Binder design against a Clostridium zinc ribbon domain-containing protein

The target is a zinc ribbon domain-containing protein from Clostridium: MDFKSEFYKIQEAVESLKDSENKEIIKSLLLLIDNLNDKVEGIQVNVETIQENVEFLDNDISEIQEDLFEEVSIEDLEDIEDDFKEVTCTKCNKPIFIESSALESGISIPCPFCGENIN

The starting minibinder is: SNARRIARKYLRKAFFRLQILRRAVREGASSEAVEYLRNIVLNILEYAEEYARRNGAFSPRTRRIIRLMFRIARFLRQ

A model of the two together, with the target as the first chain:
Amino acid sequence: MDFKSEFYKIQEAVESLKDSENKEIIKSLLLLIDNLNDKVEGIQVNVETIQENVEFLDNDISEIQEDLFEEVSIEDLEDIEDDFKEVTCTKCNKPIFIESSALESGISIPCPFCGENIN
Amino acid sequence: SNARRIARKYLRKAFFRLQILRRAVREGASSEAVEYLRNIVLNILEYAEEYARRNGAFSPRTRRIIRLMFRIARFLRQ
Repeated sequence: MDFKSEFYKIQEAVESLKDSENKEIIKSLLLLIDNLNDKVEGIQVNVETIQENVEFLDNDISEIQEDLFEEVSIEDLEDIEDDFKEVTCTKCNKPIFIESSALESGISIPCPFCGENIN
Repeated sequence: SNARRIARKYLRKAFFRLQILRRAVREGASSEAVEYLRNIVLNILEYAEEYARRNGAFSPRTRRIIRLMFRIARFLRQ
């Protein structure tokens, strides 16, 4: 059923009514119904977009996992869960999230944004 | 190479946190929590990318994985 086709049929019938306060109320209700339909169509588009994005995400996640976890050692797995600390770069003022172990090691850590060492 | 191994190590760290971010978004975590987790992921990705570029480990394969994770993380910022 085509909403716009039915809407125009009803709108035409309403226009054929005698001019009255009731006619104007019905015309206002038709406008409200049309606006509601626009919102429903917007929601339908959003749902379709979300469905496409979900499929896209699933494929991307699978590709990343297959690539990154090819032949991973036990040592590499244990290191994944290392905690991160937020550090603000004094030169560019951007927040940087750095491994706690890297900060504790004393190794020079360049800012990924400006290149200046943060330690 | 050692540089490739290190870059991929950081990418795995980013991926683990990306999965935590995805779970947090799915479970309705606050905007503040989501933004915090997303920034962690983005920062690790930027670090890994810069490390790979500076050390000759920025292969097409590595670039693609980094791009995919950036795309996912940016999608989740909402």

None of these binders has been made or tested, so all structures and binding effects are predictions.

The first mutant carries Y10R and K13W. Binder Tyr10 has no steady contact, while Lys13 bonds to the side chain and backbone of target Asp79. There is probably no real difference in predicted affinity, and the starting design remains the parent. Arg10 pairs with target Glu99 and Trp13 rests on Phe84, perhaps just offsetting the lost Asp79 bonds.

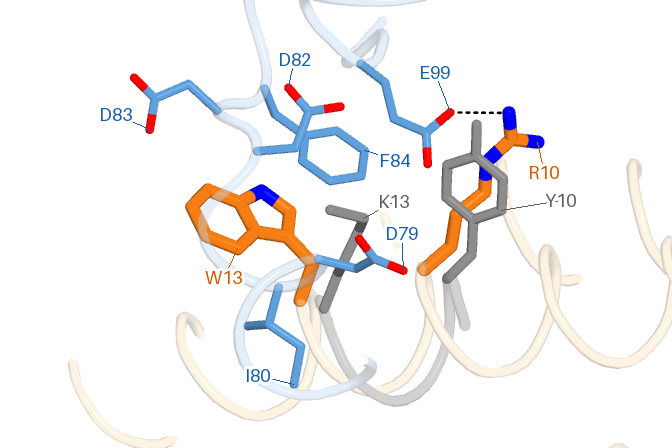
K13W and Y10R near target Asp79, Phe84 and Glu99, with old side chains gray, new ones orange and target residues blue. These views use one predicted model apiece and draw its polar contacts as dashes; a bond that most other predictions lack is treated as absent in the text.

The next swaps are R12K, F16M and I65Y. Binder Arg12 lies against target Leu68, Phe69, Val72 and Ile80 and pairs with Asp76. Phe16 touches target Ile80 and Glu81, and Ile65 touches Ile64, Asp67 and Leu68. Here the swaps lower predicted binding and are dropped. The mutant cannot be placed reliably, possibly because it reshapes a largely hydrophobic contact surface.

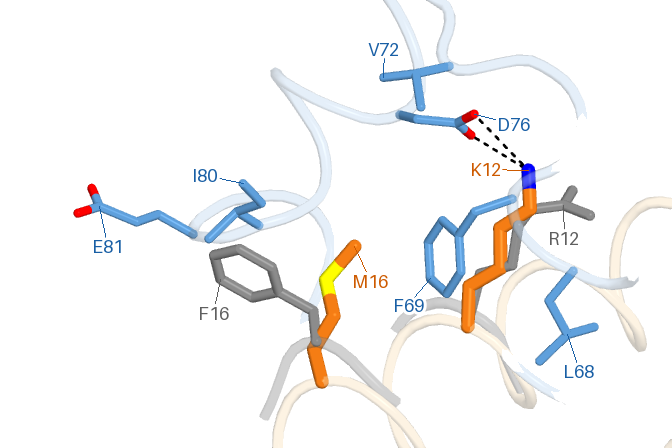
R12K and F16M near target Leu68, Phe69 and Ile80.

A33G, I72V and F75R follow. Binder Ala33 has no steady contact, Ile72 meets target Leu57, Asp60 and Ile61, and Phe75 meets Asn53 and Leu57. Applied together, they yield a binder predicted to be tighter, which becomes the parent. Val72 keeps the same partners, Arg75 keeps Leu57, and Gly33 adds no steady contact. Arginine may suit this acidic target, but the contacts do not explain the gain.

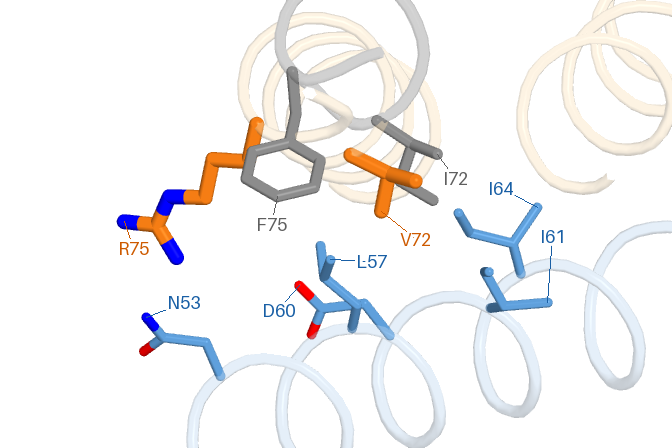
I72V and F75R near target Asn53, Leu57 and Ile61.

R12K is next paired with K13N. Binder Arg12 hydrogen-bonds to the backbone of target Leu68, and Lys13 to that of Asp79 while also touching Phe84. Compared with the parent, the mutant shows a large loss of predicted affinity and is discarded. Its placement is uncertain; the shorter side chains may cover the target's hydrophobic surface less well.

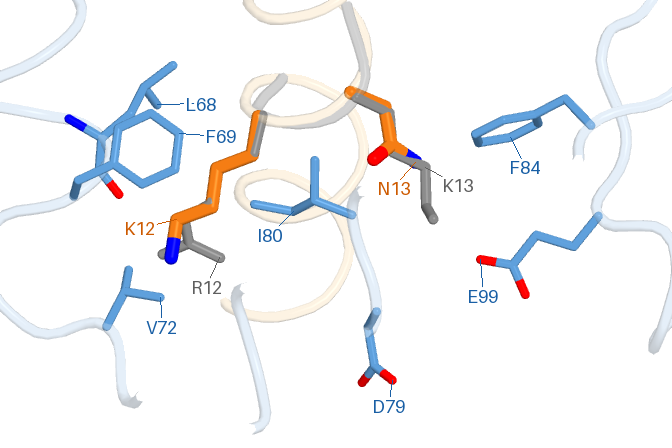
R12K and K13N laid onto the parent's pose, near target Leu68, Asp79 and Phe84.

L11F and R12W change neighboring binder residues that both touch target Leu68. The prediction is a much weaker binder, so the parent stays. No dependable complex emerges, and the adjacent aromatic rings may be too bulky here.

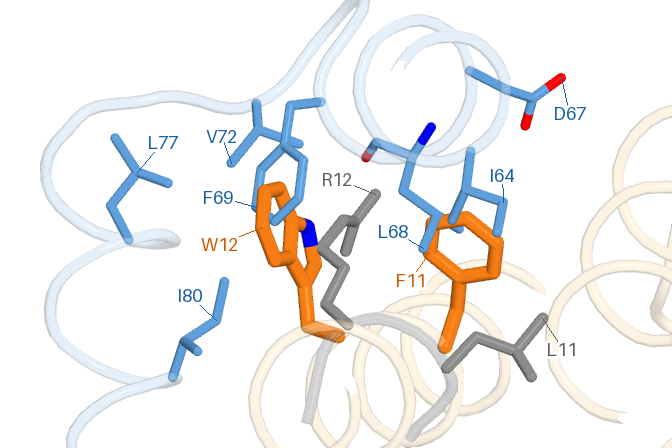
R12W and L11F laid onto the parent's pose, near target Leu68 and Phe69.

Another mutant combines L11D, K13A, I40F and R61H. Binder Leu11 touches target Leu68, Lys13 touches Asp79 and Phe84, Ile40 grazes Phe97, and Arg61 forms salt bridges with Asp67 and Glu70. Here predicted binding falls sharply, and the swaps are dropped. The binding mode is unresolved, but adding an acid and removing positive charges plausibly hurts against an acidic helix.

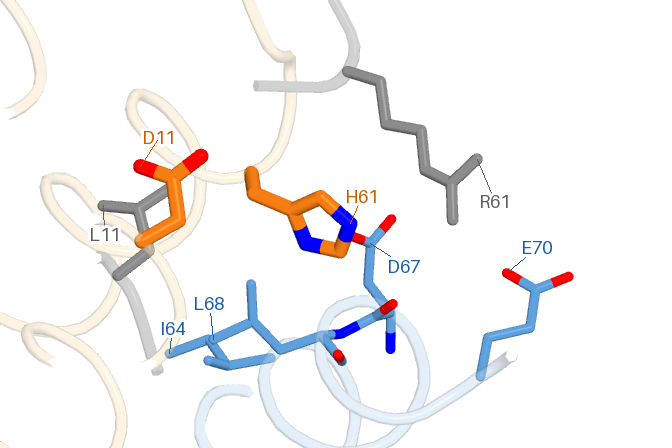
R61H and L11D laid onto the parent's pose, near target Asp67, Leu68 and Glu70.

E46V, R71K and V72E alter binder Glu46, which touches target Phe113; Arg71, which pairs with Asp60; and Val72, which sits against Leu57, Asp60 and Ile61. They yield a far looser binder in the prediction and are not kept. There is no trustworthy structure, though Glu72 would presumably put a negative charge beside target Asp60 and its hydrophobic neighbors.

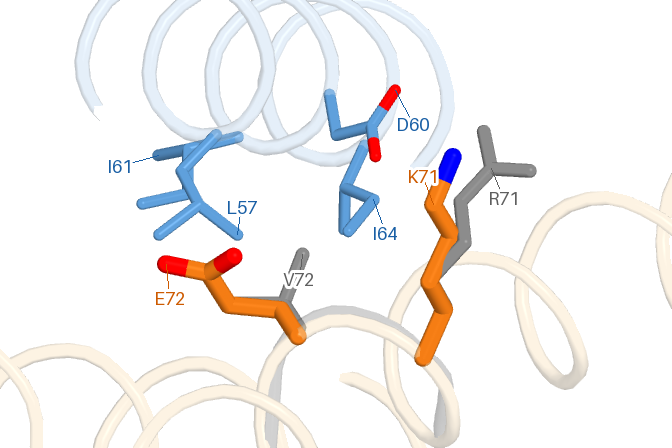
V72E and R71K laid onto the parent's pose, near target Leu57, Asp60 and Ile61.

The next mutant has I40R, N43A, Y47F and I65L. Binder Ile40 and Asn43 brush target Phe97, Tyr47 touches Pro112, and Ile65 meets Ile64, Asp67 and Leu68. Relative to the parent, which is retained, predicted affinity is about unchanged. Arg40 pairs with target Glu86, Ala43 touches Phe97, Phe47 spreads onto Ile96, Phe97 and Phe113, and Leu65 keeps the same partners. Why the added contacts bring no gain is unclear.

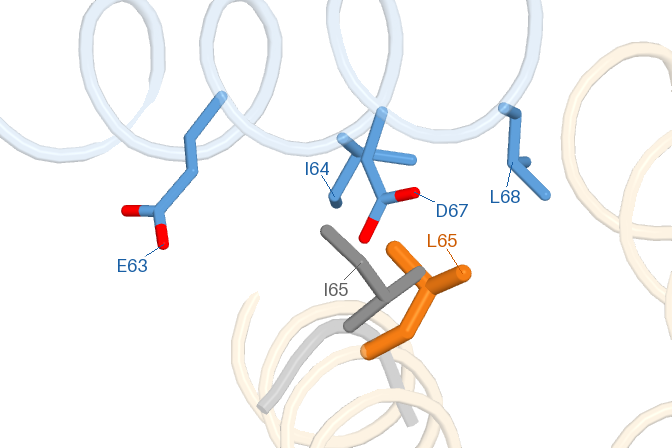
I65L near target Ile64, Asp67 and Leu68.

R8T, I40H, E46D and V72L come next. Binder Arg8 bonds to target Asp67 and touches Leu68, Ile40 skims Phe97, Glu46 touches Phe113, and Val72 faces Leu57, Asp60 and Ile61. The likely result is a large loss in predicted affinity, and the parent stands. The mutant has no reliable placement. Losing the Arg8 salt bridge could contribute, but no swap is isolated.

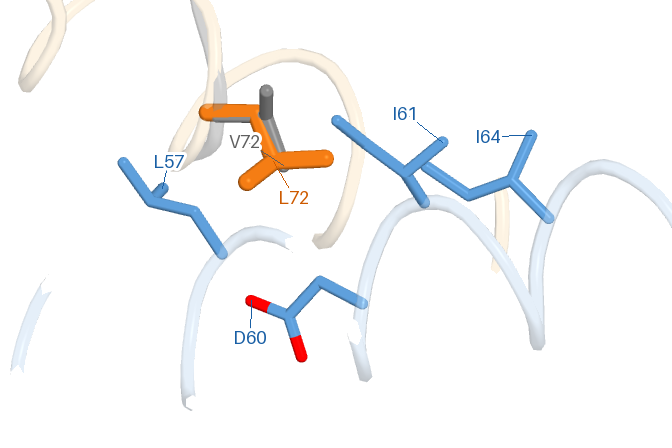
V72L laid onto the parent's pose, near target Leu57 and Ile61.

N43P changes a binder residue lightly touching target Pro95, Phe97 and Phe113, and V72I restores the original residue opposite Leu57, Asp60 and Ile61. Here predicted binding holds steady, and neither swap is carried forward. Pro43 has no steady contact and Ile72 keeps valine's partners, suggesting that either beta-branched side chain fits.

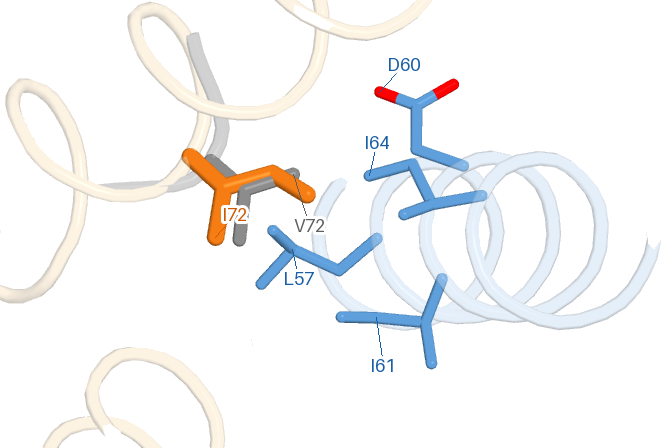
V72I near target Leu57 and Ile61, with the parent laid onto the new pose.

R23E, S30T, I40R and R63Q follow. Of these binder residues, only Ile40 reaches the target, lightly, at Phe97. The swaps yield a binder predicted to be much tighter, the new parent. Thr30 hydrogen-bonds to the backbone of target Pro112, and Arg40 lies along Ile98 and pairs with Glu99; Glu23 and Gln63 have no steady contact. Binder Glu27, Ala29 and Tyr36 also gain contacts with target Lys94, Pro112 and Ile109, respectively. This broader grip may explain the gain, but I40R also appeared in a neutral mutant and cannot take sole credit.

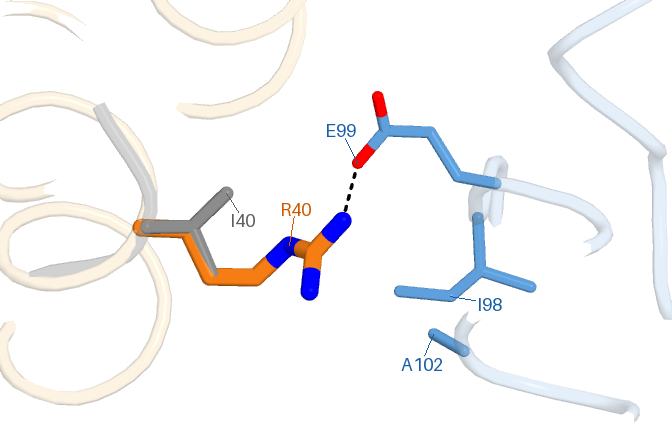
I40R near target Ile98 and Glu99, with the previous parent laid onto the new pose.

R12W, F15Q, L37I and R71Y are then combined. Binder Arg12 touches target Phe69, Val72 and Ile80, and Phe15 spans Ile61, Ile64, Gln65, Leu68 and Phe69. Leu37 touches target Pro112, and Arg71 pairs with Asp60. Against the parent, predicted affinity drops steeply, and the mutant is set aside. Its position is uncertain, but losing the ring at 15 and crowding position 12 are plausible causes.

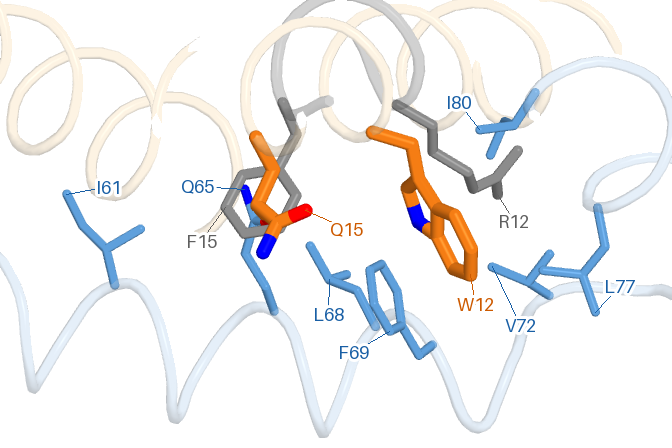
R12W and F15Q near target Ile61, Leu68, Phe69 and Ile80.

F16Q, G33W, Y36M and R61Y replace binder Phe16 (on target Ile80 and Phe84), Gly33 (just reaching Pro112), Tyr36 (on Ile109 and Pro110) and Arg61 (paired with Asp67 and Glu70). The prediction points to a large loss in affinity, so the parent stays. No convincing complex forms, perhaps because hydrophobic contacts and salt bridges are given up together.

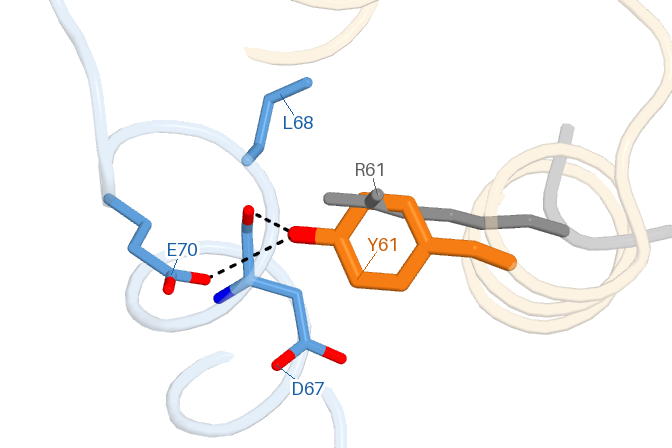
R61Y near target Asp67, Leu68 and Glu70.

Q19E and I20V change binder Gln19, which grazes target Ile61, and Ile20, which touches Phe84 and Phe97. Here the pair lowers predicted binding and is dropped. Glu19 still grazes Ile61, while the shorter Val20 keeps Phe97 but loses Phe84. That loss, or extra negative charge facing an acidic target, may be responsible.

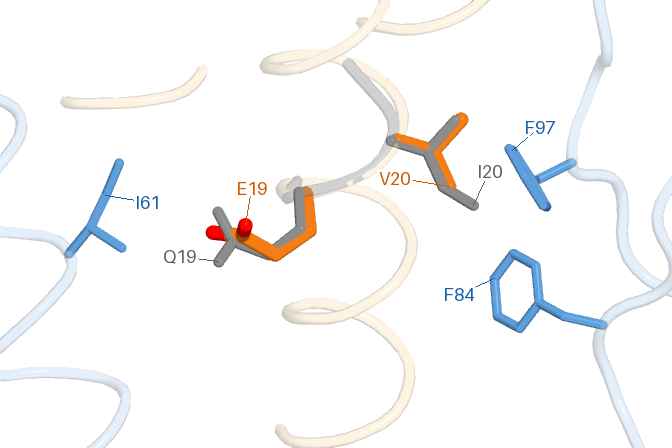
I20V and Q19E near target Ile61, Phe84 and Phe97.

F15A, R17N and A29Y follow. Binder Phe15 covers the target helix from Ile61 to Phe69, Arg17 touches Phe84 and pairs with Glu99, and Ala29 meets Pro112 and Phe113. They yield a far looser predicted binder, which is discarded. The binder shifts, Ala15 keeps only Phe69, and Asn17 and Tyr29 have no steady contact. Binder Phe16 and Ile20 also leave target Phe84, suggesting that the replaced residues help hold the binder in register.

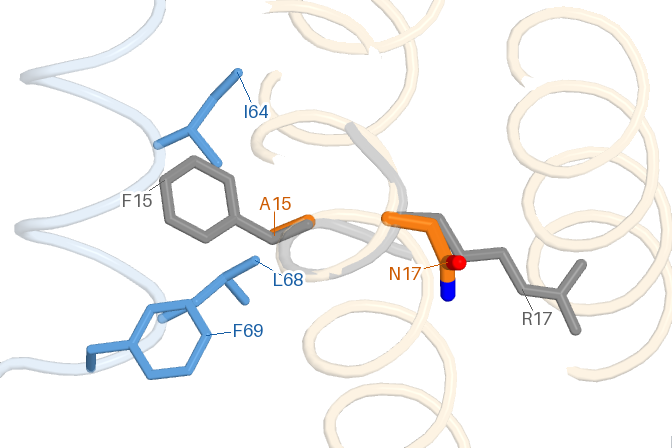
F15A and R17N near target Ile64, Leu68 and Phe69, with the parent laid onto the new pose.

R12L and F15Y change binder Arg12, which bonds to the backbone of target Leu68 and touches Phe69, Val72 and Ile80, and Phe15, which lies across the same helix. Compared with the parent, the mutant shows a gain in predicted affinity and is kept. Leu12 nestles among target Leu68, Phe69, Leu77 and Ile80. Tyr15 loses Ile61 but keeps the other contacts and hydrogen-bonds to Gln65. Nearby, binder Arg5 pairs with target Asp76, and Arg8 moves from Asp67 to Glu71. Leucine probably suits this hydrophobic pocket better than charged or bulkier residues, though neither swap is tested alone.

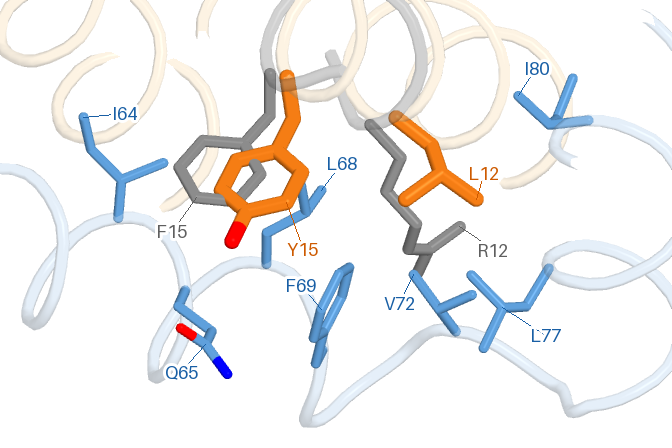
R12L and F15Y near target Gln65, Leu68, Phe69, Leu77 and Ile80.

This mutant is the best overall and is predicted to bind far better than the start. It carries R12L, F15Y, R23E, S30T, A33G, I40R, R63Q, I72V and F75R: SNARRIARKYLLKAYFRLQILREAVREGATSEGVEYLRNRVLNILEYAEEYARRNGAFSPRTQRIIRLMFRVARRLRQ

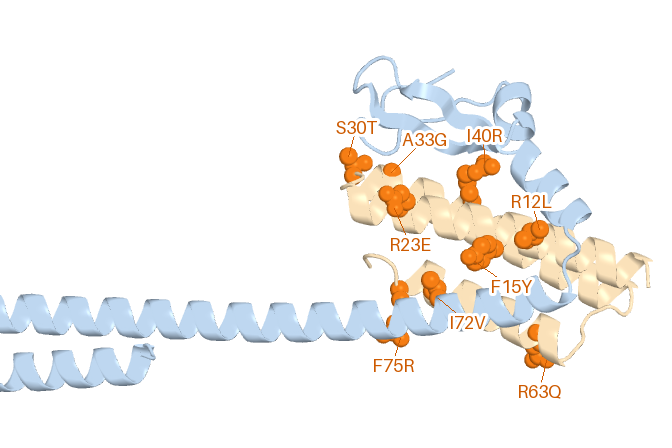
The final complex, with the target pale blue, the binder pale orange and side chains that differ from the start as orange spheres.

The predictions favor a hydrophobic face on the binder's first helix: leucine at 12 against target Leu68, Phe69, Leu77 and Ile80, an aromatic ring at 15, and Phe16 and Ile20 against target Phe84. On the third helix, they favor isoleucine or leucine at 65 and valine or isoleucine at 72. Around these, binder Arg8, Lys13, Arg17, Arg40, Arg61 and Arg71 supply positive charge for the target's acids, while Ala29, Thr30, Tyr36 and Leu37 hold the target loop from Ile109 to Phe113.

The predictions disfavor lysine or tryptophan at binder position 12, loss of the ring at 15 or 16, acids at 11 or 72, and removal of the salt-bridging arginines at 8, 17, 61 and 71. Every mutant combines several swaps, so these single-position preferences remain inferences.